Student: The binder covers an acidic surface with exposed aromatic side chains on the DUF6985 domain-containing protein of Corynebacterium durum.

The target is: MQEMSEVSIPGVGHFAFEEVWDEYTSADVVVPGFGGLEGHFYMAGNVLDAAGLDRIGAAITAFLSPRVDFIAHATPYVFQQYQDWRTIGQEEGWGEYLPSLSQPELVWDLVQIGNEFQIVWDETFGGEVYIKVACSCEWDVEDGLILVFKGGSSLCTVGFGADALLNKDGSIYQPL

The starting 75-residue minibinder is: MREKIKEAGEYLLEAVEESEGGEEIKEIFKEVIKDQNLKEELRKSLRKFIEEEGNPSPEEIIEFLIEELIKLYKQ

Backbone model:
């Protein structure tokens, strides 16, 4: 029998250690900010001190109890990303299937919001915790759509690619 | 998809235990997953492969992972 290490995140609960991928994962939870989407959190197997665990717990709590509608807040930025990609695709001859959208909110018909929420922190950024939500989208099947929530509840980035975190200029979205 | 990603890693590690040169692949895997950005690239590529192939065999998954690991490690 393989012994499992585990960590308890204050105010949230148990994370189990997944030895093969060297990470901690939570049980599934319901995310009200994404219309009741069920998913789970995961984070690296790094050693954390008690203050770090408290900060992670606060971010998760904020993510699950948002004061702002995540979809409504992200919509103008996701729509802008879509429009930028649609323009490129039309110029390059591969984007003919991407529809003109009569309202920005319809962009979400082209997105599958992911159900694995990555917890990221970096002591060089003041120990701030970010939650990254990787989505698939019809306009960028290779790199997808990434939503980043500073402190768990403050949308700070609408980007793409696995390494997306913060734009250099501090903007939520950088035009292509 | 979570279970398929977990199983894929298990397939790889089981396969390399029985093969010549398997320890090198195992060490590459460990180095790649220590880097969170490389780990996320690997996980994303694997998810895309599974979705595109429509339930690939364990052997297809192992071959994919080995090729992807070598590519990411050499970057």

Tutor: The structures and binding outcomes here are all computed predictions, not measurements. That surface offers V20, W21 and Y42 for packing, among the acids E18, E23, E116, D143 and D163.

Student: The first round is E41R+R43Y+R47E. Binder E41 rests on target A162, while R43 and R47 form salt bridges to target E23 and E116. Does this help or hurt?

Tutor: Neither, by prediction, so the starting design stays. Y43 packs against target W21 and hydrogen-bonds to E23, while E47 sits near the like-charged target E116. Gains and losses may cancel.

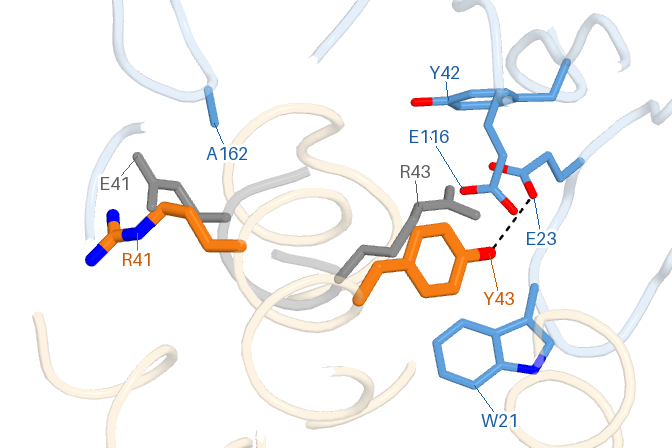
Binder R43Y and E41R near target W21, E23 and A162, with old side chains gray, new ones orange and target residues blue. Here and below, any dashes link polar atoms that lie close in one sampled model; a bond that most other predictions lack is treated as absent in the text.

Student: In K6R+E41R+K44I+L65M, binder K6 touches target E18, E41 touches A162, K44 grazes E142 and D143, and L65 has no steady partner. Stronger or weaker?

Tutor: Predicted stronger, making this the best design so far. R6 gains a salt bridge to target E18, I44 packs against A134 and A162, and M65 reaches W21. Charge pairing and nonpolar burial could both contribute.

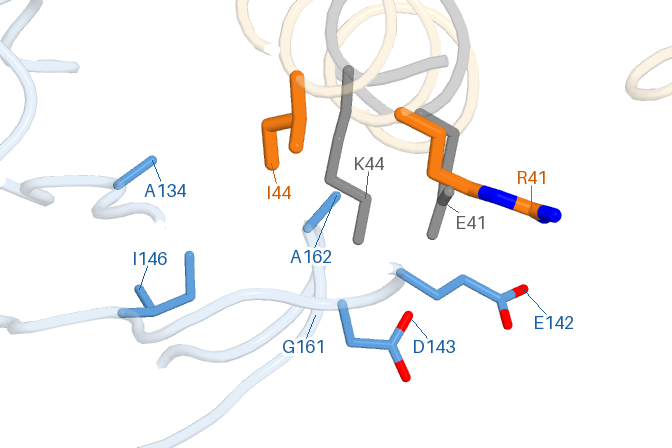
Binder K44I and E41R near target A134, D143 and A162.

Student: Binder R2 lies against target T25 and H40 and bonds to the S26 backbone, while E51 only brushes the target. How does R2E+E51D alter the interaction?

Tutor: The modelled interaction is diminished, and the pair is dropped. E2 lands near target E23 and E116, probably causing repulsion.

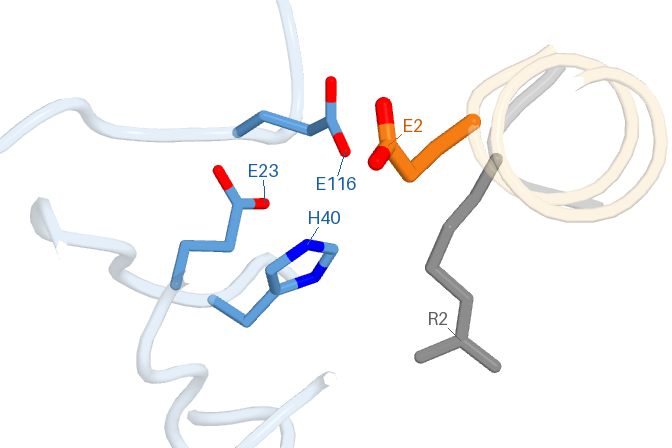
Binder R2E near target E23, H40 and E116, with the old binder overlaid on the new pose.

Student: R2W+E40Q+R43H+R47K replaces that arginine too. Binder E40 hydrogen-bonds to target Y42, R43 pairs with E23 and E116, and R47 with E116. Is binding left intact?

Tutor: No, predicted binding is badly impaired. H43 hydrogen-bonds to target E116 and K47 to N115, but their salt bridges are gone, and Q40 leaves target Y42. Removing positive charge likely suits this acidic patch poorly.

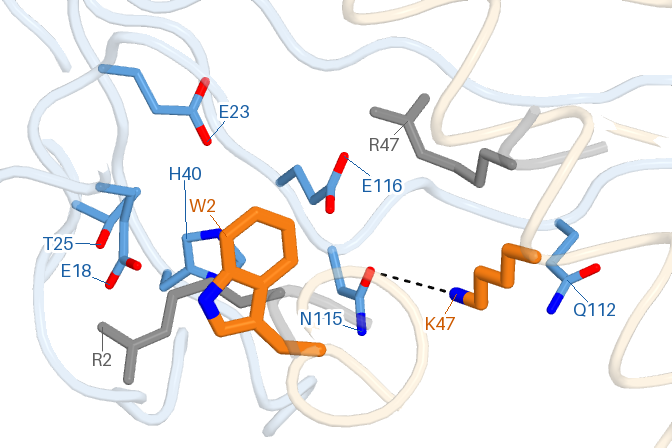
Binder R2W and R47K near target H40, N115 and E116.

Student: Binder L13 touches target V20, and R43 and R47 still have those salt bridges. Does L13M+R43F+R47K help or hurt?

Tutor: It helps in the prediction and becomes the best design so far. F43 packs against target W21, M13 stays on V20, and K47 keeps the E116 bridge. Binder R2 now pairs with target E23, perhaps covering for the lost arginine.

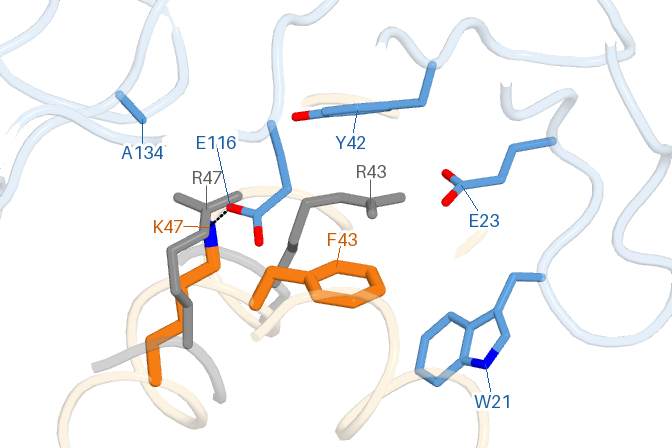
Binder R43F and R47K near target W21, E23 and E116.

Student: Now binder R2 and R6 both pair with target E23, K47 pairs with E116, and Q36 skims Y42. Would R2K+R6K+Q36E+K47R be stronger or weaker?

Tutor: Much weaker, as computed. R47 holds target E116, but neither new lysine pairs with E23. Arginine's broad, flat tip may support a network that lysine cannot, despite their equal charge.

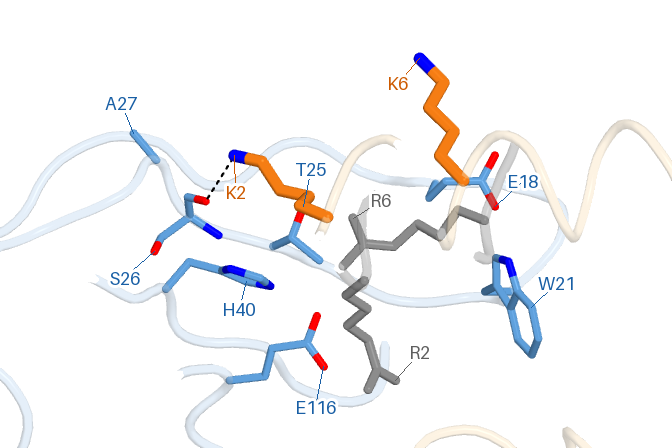
Binder R2K and R6K near target E18, S26 and H40, with the old binder overlaid on the new pose.

Student: Binder M1 makes a backbone hydrogen bond with target E116, and G9 grazes V20 and W21. What does M1K+G9I do to the interaction?

Tutor: It is predicted to be greatly diminished, with no reliable placement of the binder. Isoleucine might crowd a spot where glycine fits, but there are no contacts to confirm that.

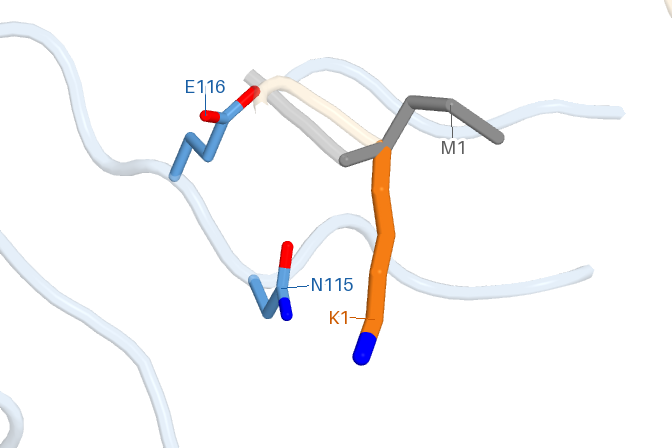
Binder M1K near target N115 and E116.

Student: Binder E10 touches target V20, I33 and M65 touch W21, and K47 pairs with E116. Does binding survive E10L+I33A+K47L+M65N?

Tutor: It is expected to suffer severely, and no trustworthy complex emerges. Thinner packing around target W21 and a lost salt bridge are plausible causes.

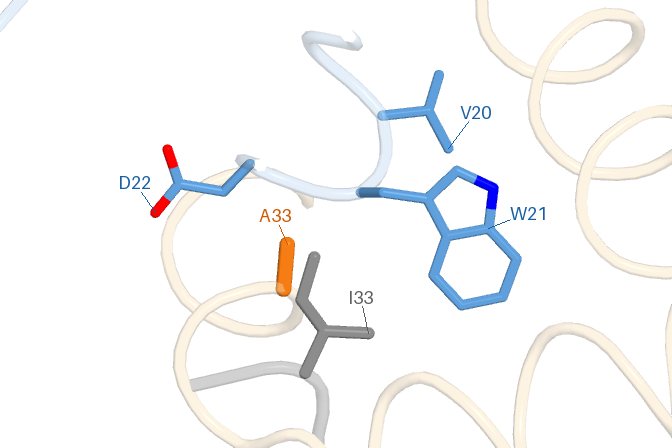
Binder I33A near target V20, W21 and D22.

Student: What about G9I+M13Q+K39L+R41I? Binder G9 and M13 lie by target V20, K39 bonds to E23 and the W21 backbone, and R41 touches A162. Stronger or weaker?

Tutor: Far weaker by prediction, with the binder's position uncertain. Leucine cannot make lysine's polar bonds, though G9I is again a suspect.

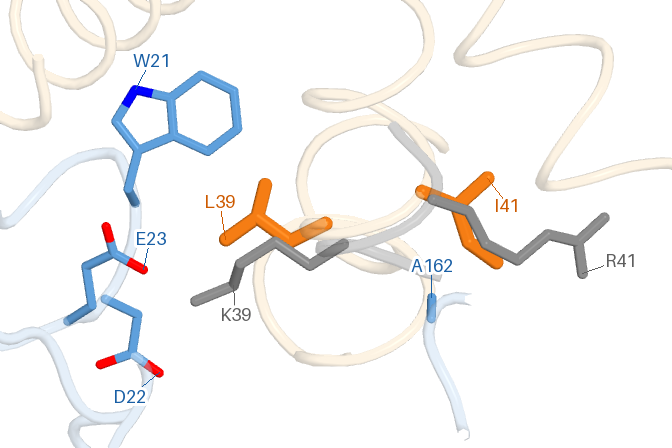
Binder K39L and R41I near target W21, E23 and A162, with the variant overlaid on the earlier pose.

Student: Binder D35, in a loop, has no lasting target contact, and I44 rests on target A162. How does D35N+I44K change the interaction?

Tutor: The computed interaction is sharply diminished. K44 gains a salt bridge to target D143 and bonds to the backbone there, while binder M1, R2 and R6 lose hydrogen bonds. The contacts at the mutated sites don't explain the drop.

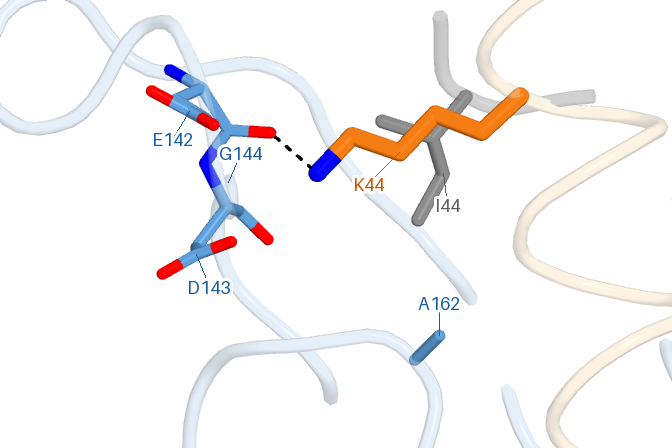
Binder I44K near target E142, D143 and A162.

Student: Binder F29 and M65 pack against target W21, N37 against D163, and E40 against Y42 and Q118. Does F29M+N37K+E40Y+M65I leave binding intact?

Tutor: No, predicted binding falls steeply, without a dependable pose. Tyrosine may fit poorly at binder position 40, or the packing around target W21 may be disturbed.

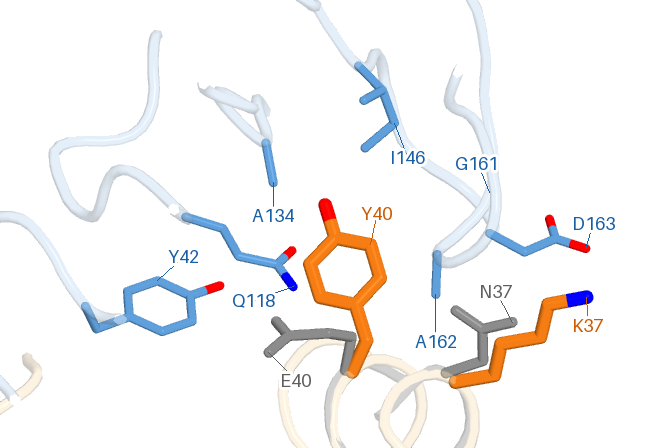
Binder E40Y and N37K near target Y42, Q118 and D163, with the variant overlaid on the earlier pose.

Student: Binder R2 and E40 hydrogen-bond to target Y42, while F29 and F43 touch W21. Does R2K+F29W+E40I+F43Q help or hurt?

Tutor: It hurts greatly in the model. W29 and Q43 still reach target W21, but K2 and I40 both leave Y42, which may be the costlier change.

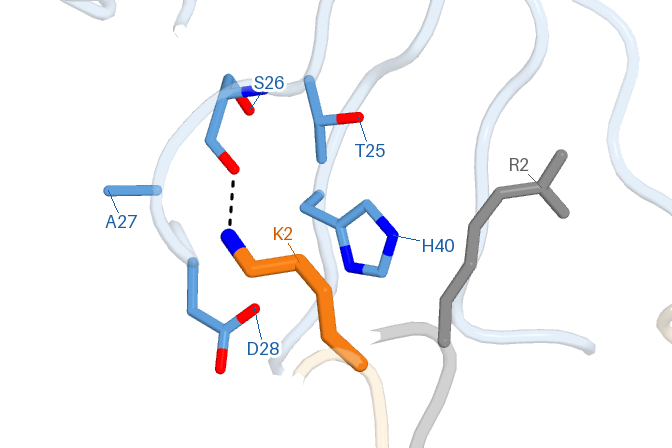
Binder R2K near target T25, S26 and H40, with the old binder overlaid on the new pose.

Student: In I33T+K34D+E40Y+F43V, binder I33 and F43 contact target W21, E40 contacts Y42, and K34 has no steady partner. Stronger or weaker?

Tutor: Predicted far weaker, with no clear binding mode. Smaller side chains probably cover target W21 less well, and E40Y could share the blame.

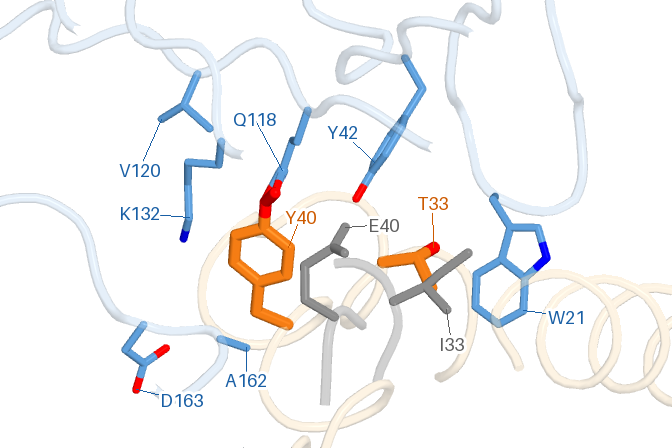
Binder E40Y and I33T near target W21, Y42 and Q118.

Student: Binder I44 still rests on target A162, and F64, in the fourth helix, makes no stable target contact. How does I44K+F64A alter the interaction?

Tutor: The predicted interaction is enhanced, giving a new best design so far. K44 lies against target D143 and bonds to its backbone, while A64 stays off the target. I44K fared badly alongside D35N, so the accompanying mutation seems to matter, though the contacts don't show why.

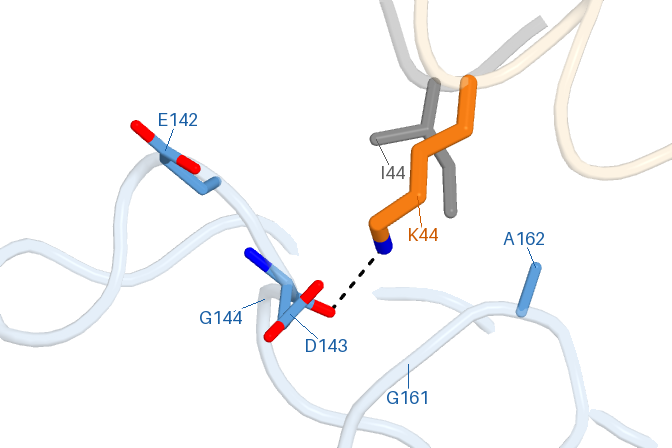
Binder I44K near target E142, D143 and G144.

Student: Binder R6 touches target E18, W21 and T25 and pairs with E23, while F43 sits on W21. Is binding intact after R6K+F43R?

Tutor: No, modelled binding is heavily impaired. K6 pairs with target E18 and R43 with E23, but neither packs against W21, and binder R2 leaves target Y42. The new salt bridges apparently cannot repay those losses.

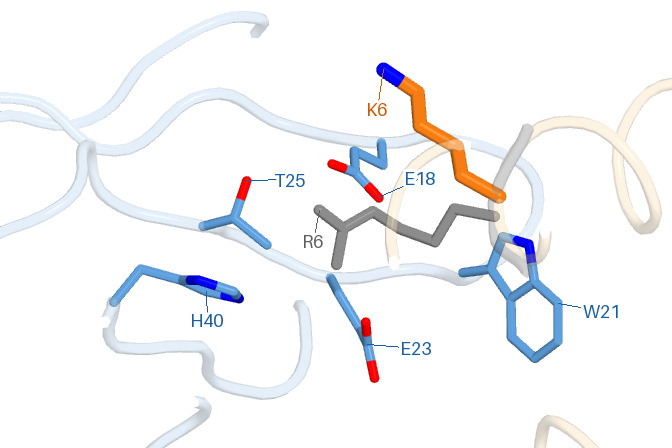
Binder R6K near target E18, W21 and E23.

Student: Which design is best overall?

Tutor: The one from round fourteen, predicted to bind far better than the start, with a confidently modelled interface. It carries K6R+L13M+E41R+R43F+R47K+F64A+L65M, with position 44 back to lysine.

Its sequence is: MREKIREAGEYLMEAVEESEGGEEIKEIFKEVIKDQNLKERLFKSLKKFIEEEGNPSPEEIIEAMIEELIKLYKQ

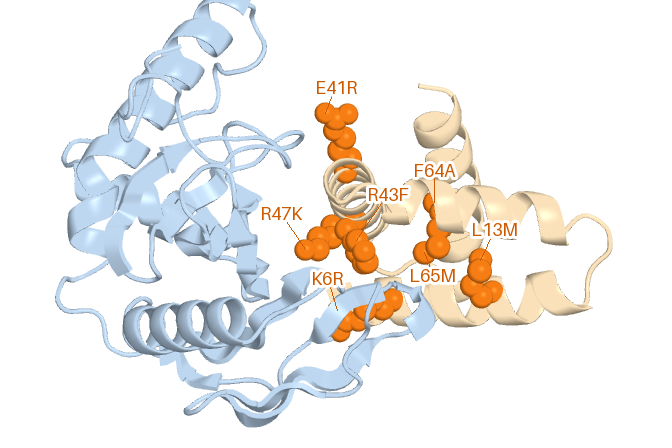
The final complex, with the target pale blue, the binder pale orange and side chains that differ from the start as orange spheres.

Student: So what does this target want from a binder?

Tutor: Mutations always came in groups, so individual preferences are inferences. The predictions favor surrounding target W21 with sizeable nonpolar side chains, here binder F29, I33, L42, F43 and M65. They favor arginine at binder positions 2 and 6, joining K39 around target E23, and positive charges along the third helix, where R41, K47 and K48 meet target D163, E116 and E142. Binder E40 seems worth keeping for its hydrogen bond to target Y42, despite the nearby acid. Position 44 shows no settled preference.

The predictions disfavor designs that put lysine at binder position 2 or 6, an acid at 2 or isoleucine at 9, and those that replace E40 or shrink the side chains around target W21.